A binder for this site on thioredoxin from a Desulfurococcaceae archaeon has to cover exposed hydrophobic side chains while accommodating the amides and charges around them, since a polar group that loses its water generally needs a new partner.

Target sequence: MSLEKDILELLKKMLSSSAEGKKGREGLELDKVEADSPHGIYVYDFNKEKWILKQVSGNPALPWSDGYYVVYFDNTRCPACRNYDNYWFPFVKVFGRMFPEVNYVIVLCDWFARECVSEAASGAFKKFDVHASPTTILLRVSNSEIREKIEVSGVKKIDELLKLITELTSKK

The starting point was a 77-residue minibinder that met the site with two helices.

Starting sequence: MSEAELIEEVLKKIREEKKEIREDLKKKPPYAVPANFSPEEKEAYWREQKIVLKDLLEQLEDMEAILEFMLARLKRQ

Here is the predicted structure of the unmutated complex.
Amino acid sequence: MSLEKDILELLKKMLSSSAEGKKGREGLELDKVEADSPHGIYVYDFNKEKWILKQVSGNPALPWSDGYYVVYFDNTRCPACRNYDNYWFPFVKVFGRMFPEVNYVIVLCDWFARECVSEAASGAFKKFDVHASPTTILLRVSNSEIREKIEVSGVKKIDELLKLITELTSKK
Amino acid sequence: MSEAELIEEVLKKIREEKKEIREDLKKKPPYAVPANFSPEEKEAYWREQKIVLKDLLEQLEDMEAILEFMLARLKRQ
């Protein structure tokens, strides 16, 4: 057995174990949602300054109430998502309170659904028809209906996020 | 919360984040890297992350300057 094959088998085992270990418990609190974090739907809690794992199982409840949503569809295997993290997490932590009616959400899953261990996250990718990563979807919800949906692809920097969210929240 | 109070809170968070970024730029690597990366892959990942962190720092500095100007104007009213 070649050394190369032994290394490959170890890497496969590590990747498989990581995927199996990504089942989280709803209510989990994280400073950041990273590629090795449990799959699921996370929401930012400004009082705790934490990302809360809101839903792992069942049909996605997103959007769960009237208001505004900024939803980051995060693919664990996507290098561009890792770059976007560097803008997204500081943006929400630093500037998010400027938009008090906005829910900041991360849907974390594998881009290729067969490796997503969260039914809710996989379902959210399907519900919103997300086929690229990173994807940011902005929603205005009123009377339990989505009234406006803005979908943008790729890394968005601080100024771009501010502009998009300002546009969303200035509409009635 | 008043407009001035919100701007002050955001400025405080900008300054805290800038401090954290500057500390991260001194580390090698500043973030955890996947355990399965080779030494070369770790170095390339860190190099890319440093570029992004420097860009983020510049954006925060620009926003800080704008917000400081707005706050000063509000306090003169």

All structures and outcomes here were computed, with each design judged by the score of its predicted interface and none by experiment.

## Design 1: Tyr31 to Gly

Mutating binder Tyr31 to Gly was predicted to boost binding, and the mutation was kept. This loop tyrosine had only grazed target Asn86, and glycine made no lasting contact. The contacts did not explain the gain, although glycine's flexibility may have eased the loop.

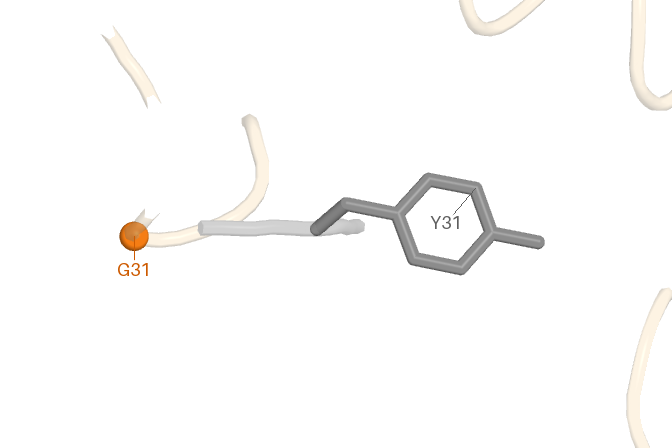
Tyr31 to Gly, with no target residue near enough to draw; close-ups show old side chains in gray, new ones in orange and target residues in blue. The close-ups each come from a single predicted structure, whose polar contacts are dashed; the text counts only contacts that most of the models share.

## Design 2: Glu48 to Arg, Gln59 to Phe

With Glu48 to Arg and Gln59 to Phe in its second helix, the binder underperformed the best design so far in silico, and both mutations were dropped. Glu48 had hydrogen-bonded to target Asn83, and Gln59 to target Asp159 and the Ile158 backbone. Phenylalanine's side chain cannot form such bonds, but the design could not be placed reliably, and neither mutation could be blamed alone.

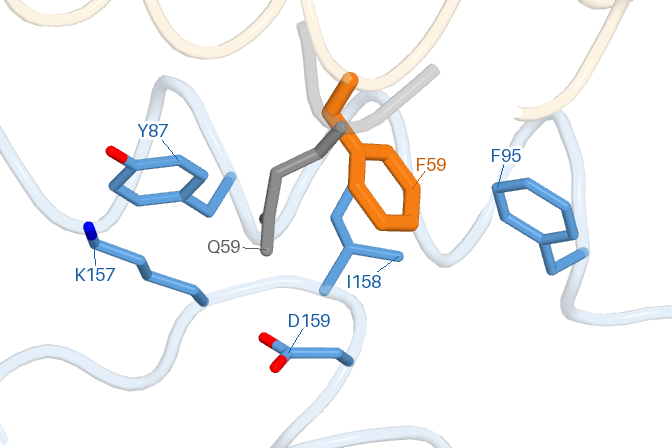
Gln59 to Phe, with target Tyr87, Phe95, Lys157, Ile158 and Asp159.

## Design 3: Lys54 to Arg

Binder Lys54 to Arg left predicted binding about the same and was not retained. Both side chains are positive, and neither steadily engaged the target from this second-helix position.

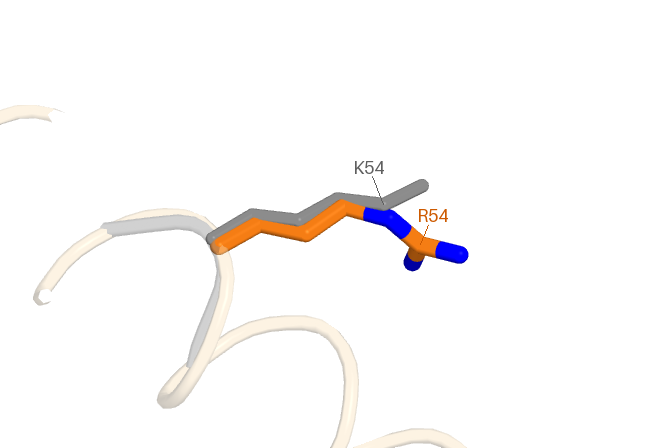
Lys54 to Arg, with no target residue close enough to show.

## Design 4: Leu56 to Tyr

The design carrying Leu56 to Tyr was far inferior by the score and was discarded. From the binder's second helix, leucine had nestled against target Tyr87, Pro90 and Ile158. No dependable arrangement emerged for tyrosine, whose larger, rigid ring may have been too bulky there.

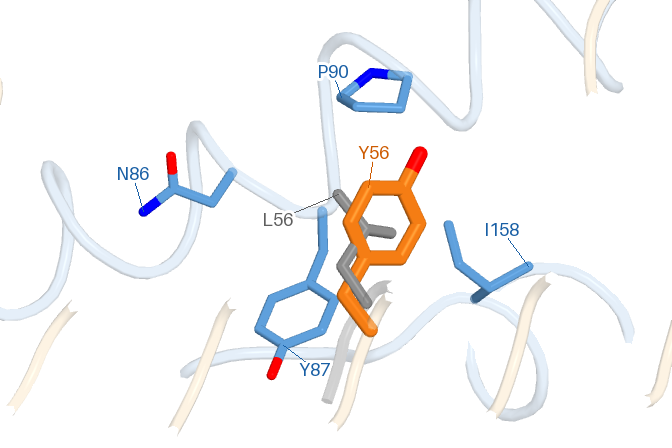
Leu56 to Tyr, overlaid on the earlier pose beside target Asn86, Tyr87, Pro90 and Ile158.

## Design 5: Ile14 to Val, Glu48 to Val

Together, binder Ile14 to Val and Glu48 to Val roughly matched the best design so far in silico, and neither was kept. On the first helix, Val14 still reached target Val94 and Phe95. Val48 gave up the hydrogen bond to target Asn83, suggesting that the bond was dispensable here, unless the mutations offset each other.

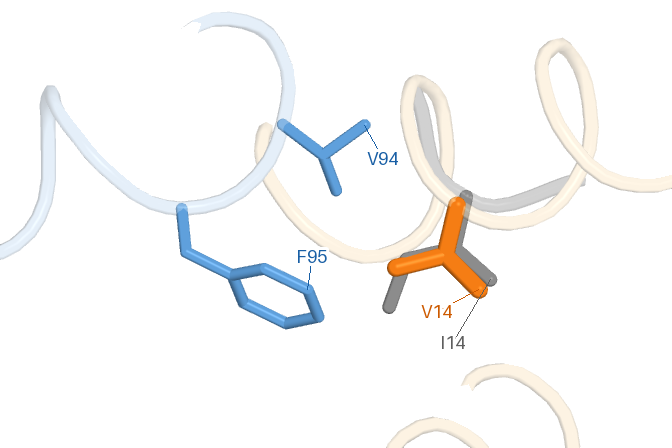
Ile14 to Val, with target Val94 and Phe95.

## Design 6: Lys13 to Glu

Changing binder Lys13 to Glu was predicted to diminish binding, so lysine stayed. It had reached from the first helix to form a salt bridge with target Glu49 and lie against target Val94. The new placement was uncertain, but reversing the charge plausibly turned attraction into repulsion.

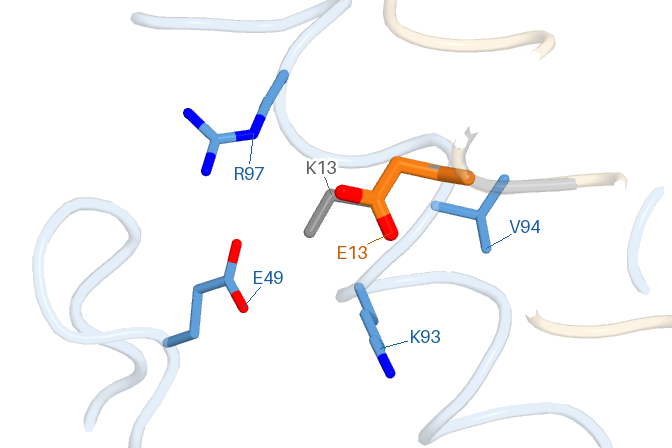
Lys13 to Glu, with target Glu49, Lys93, Val94 and Arg97.

## Design 7: Leu56 to Ala

The design carrying Leu56 to Ala was far superior by the score and became the best design so far. Alanine kept leucine's contact with target Tyr87 but no longer reached Pro90 or Ile158. Elsewhere, binder Tyr45 and Gln49 gained contact with target Arg82, and binder Val52 with target Asn83.

Read alongside the tyrosine result, this suggested that a small side chain let the second helix settle more snugly. A residue can touch the target extensively and still hold its neighbours away.

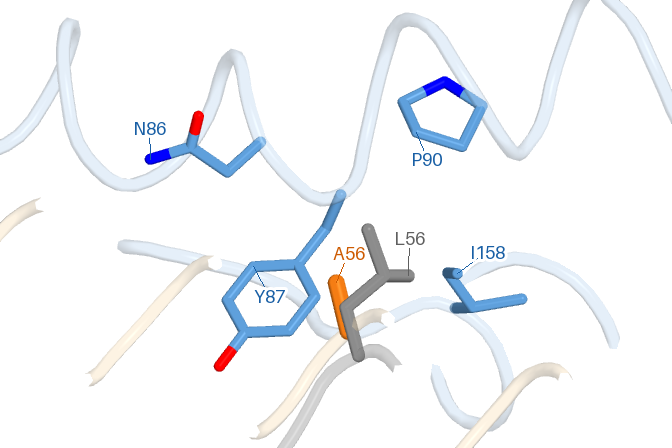
Leu56 to Ala, with target Asn86, Tyr87, Pro90 and Ile158.

## Design 8: Tyr45 to His

Binder Tyr45 to His made little difference by the score and was set aside. This second-helix position traded contact with target Arg82 for Pro79, while binder Gln49 lost its contact with target Arg82 and its hydrogen bonds to Asn83 and Asn86. Either the new contact compensated or those interactions contributed little.

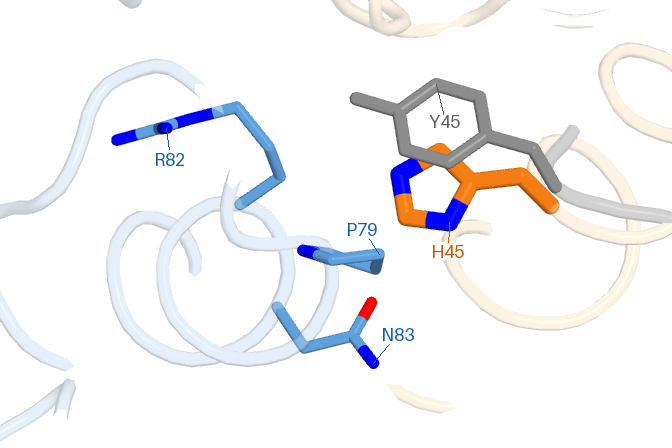
Tyr45 to His, with target Pro79, Arg82 and Asn83.

## Design 9: Glu9 to Arg

With Glu9 to Arg in the first helix, the binder was predicted to bind about as well, and glutamate stayed. Glu9 had formed a salt bridge with target Arg97 at the start but by now only brushed it. Arginine brought like charges together at no evident cost, perhaps because water screened them.

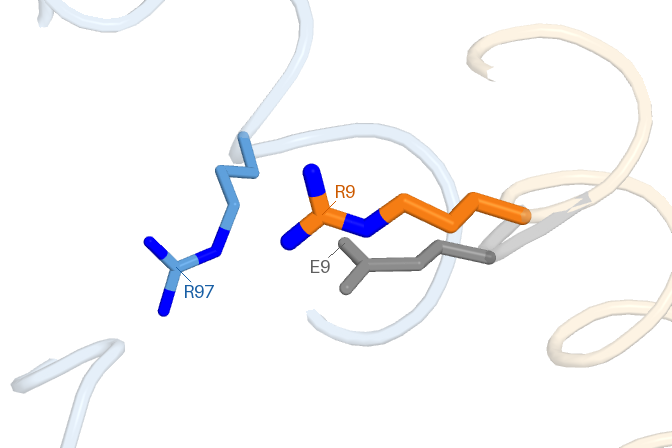
Glu9 to Arg, with target Arg97.

## Design 10: Gln59 to Leu

Binder Gln59 to Leu underperformed in silico and was dropped. Glutamine had rested on target Lys157 and Ile158 while hydrogen-bonding to Asp159 and the Ile158 backbone. Leucine touched target Tyr87 and Lys157 but formed no hydrogen bonds. Because the two side chains are similar in size, the missing amide was the likely cause.

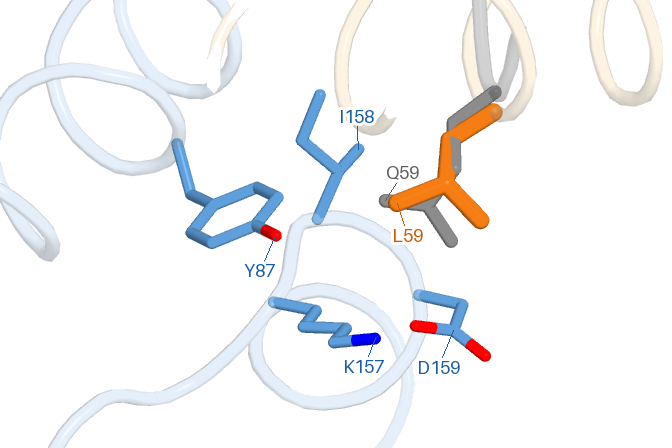
Gln59 to Leu, with target Tyr87, Lys157, Ile158 and Asp159.

## Design 11: Asp55 to Glu

After the mutation of Asp55 to Glu, the binder was predicted to bind worse, so aspartate remained. From the second helix, both residues touched and hydrogen-bonded to target Tyr87 and formed a salt bridge with target Lys157; glutamate also leaned on that lysine. The contacts did not account for the loss, though a longer side chain may cost more to hold still.

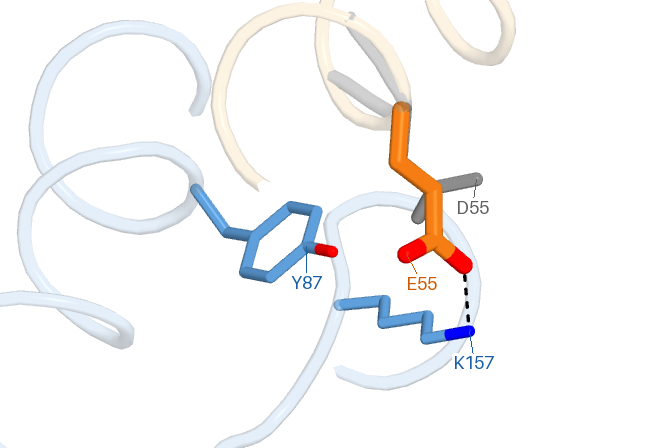
Asp55 to Glu, with target Tyr87 and Lys157.

## Design 12: Val33 to Ser, Ala35 to Lys, Leu53 to Met

A binder combining Val33 to Ser, Ala35 to Lys and Leu53 to Met outperformed the best design so far in silico, and all three were carried forward. Loop positions 33 and 35 had no persistent target contact before or after. On the second helix, Met53 only skimmed target Asn86, where leucine had sat more firmly. The contacts offered no explanation, and no single mutation could be credited.

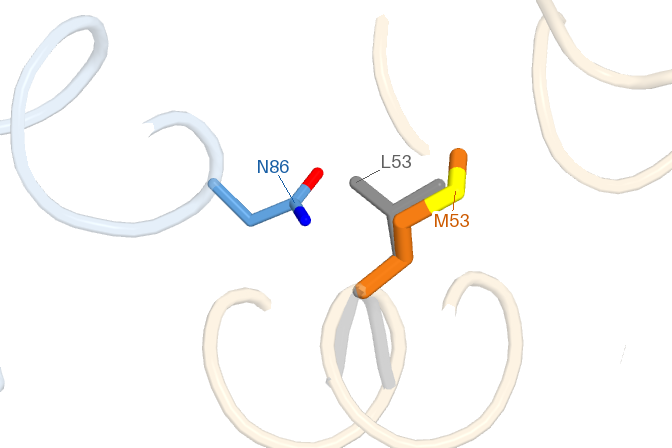
Leu53 to Met, with target Asn86.

## Design 13: Tyr45 to Asp, Val52 to His, Ala56 to His

Binder Tyr45 to Asp, Val52 to His and Ala56 to His were together predicted to diminish binding greatly and were discarded. Tyr45 had met target Arg82, Val52 had fitted among target Asn83, Asn86 and Tyr87, and Ala56 had touched that same tyrosine. The new complex could not be modelled with confidence. Crowding at position 56 would fit the earlier size trend, but the other mutations may also have contributed.

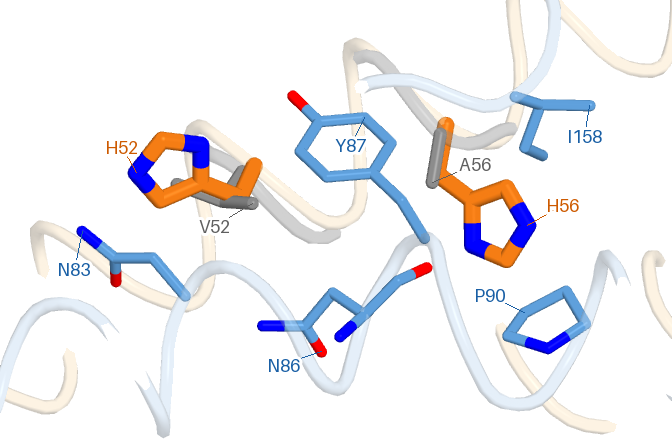
Val52 to His and Ala56 to His, overlaid on the earlier pose beside target Asn83, Asn86, Tyr87, Pro90 and Ile158.

## Design 14: Val10 to Glu

Binder Val10 to Glu underperformed by a wide margin in silico, and valine stayed. This first-helix residue had lain against target Phe95 and Met98. The prediction gave no trustworthy placement for glutamate, but burying a charge against those nonpolar side chains would probably be costly.

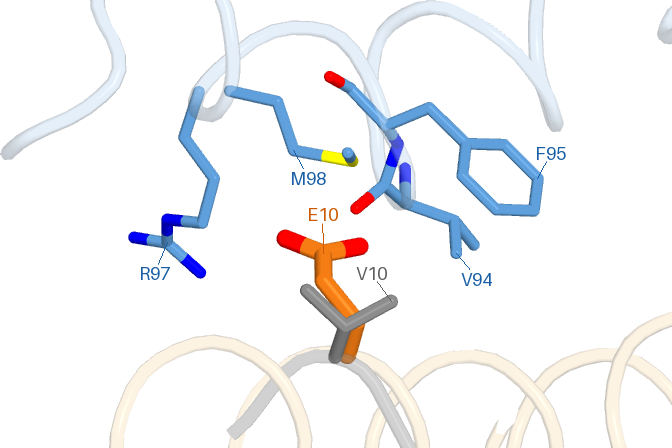
Val10 to Glu, overlaid on the earlier pose beside target Val94, Phe95, Arg97 and Met98.

## Design 15: Tyr45 to His, Met63 to Ala

With Tyr45 to His and Met63 to Ala, the binder was predicted to bind better, and both mutations were kept. On the second helix, Met63 had touched target Phe95, Ile158, Asp159 and Leu162, whereas alanine reached only Phe95. The binder shifted, and His45 lay against target Pro79 and Arg82, hydrogen-bonding to Asn83 and the Pro79 backbone. Binder Pro34 gained contact with target Arg77, Pro79 and Arg82. Binder Lys13 was no longer close to the like charge of target Arg97, while binder Gln49 lost its hydrogen bond to target Asn83.

His45 alone had been neutral in an earlier background, so trimming Met63 may have allowed a pose that suited histidine. Ala63 was never tested alone, however.

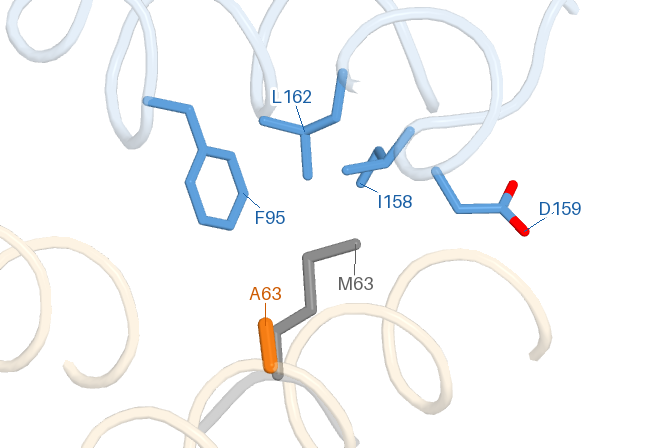
Met63 to Ala, with target Phe95, Ile158, Asp159 and Leu162.

## Design 16: Leu6 to His, His45 to Val, Glu48 to Val

The combination of binder Leu6 to His, His45 to Val and Glu48 to Val was inferior by the score and was not adopted. First-helix position 6 lost a faint contact with target Met98. Val45 kept none of histidine's interactions, Val48 merely grazed target Asn83 without glutamate's hydrogen bond, and binder Pro34 parted from target Pro79 and Arg82. Since Val48 had been tolerated in design 5, position 45 was a plausible but unproven cause.

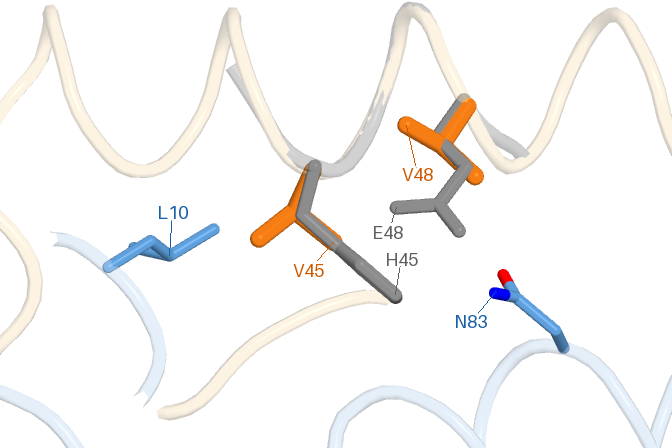
His45 to Val and Glu48 to Val, with target Leu10 and Asn83.

## What the target wants

Design 15 was the best overall and was predicted to bind far better than the start. It carried Gly31, Ser33, Lys35, His45, Met53, Ala56 and Ala63.

Final sequence: MSEAELIEEVLKKIREEKKEIREDLKKKPPGASPKNFSPEEKEAHWREQKIVMKDALEQLEDAEAILEFMLARLKRQ

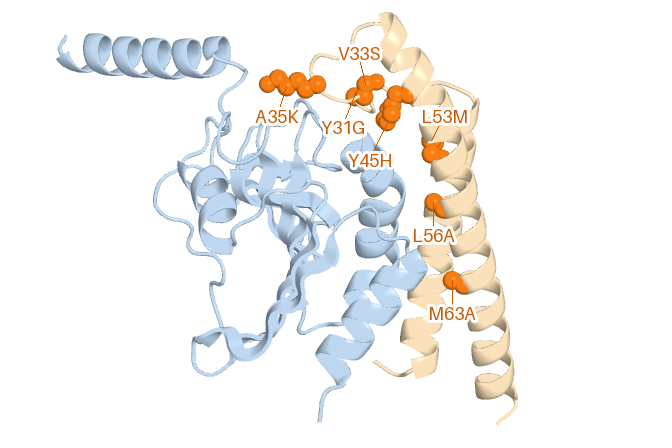
The final complex, with the target pale blue, the binder pale orange and side chains that differ from the start as orange spheres.

The predictions favor nonpolar side chains at binder positions 10, 14 and 60 over the target's Val94, Phe95 and Met98 patch, bordered by a positive residue at 13 facing target Glu49. Beside target Tyr87, they favor a small residue at binder position 56 and aspartate over glutamate at 55. Binder position 59 suits an amide that can bond to target Asp159 and the Ile158 backbone.

With less certainty, because the mutations came in groups, they favor binder Val52, Ala63 and a ring at 45 facing target Pro79 and Arg82. The final model also brought in the binder's loop, with Pro34 near target Pro79 and Lys35 pairing with target Asp110.

They argue against negative charge at binder positions 10 and 13, bulk at 56 and a nonpolar replacement at 59.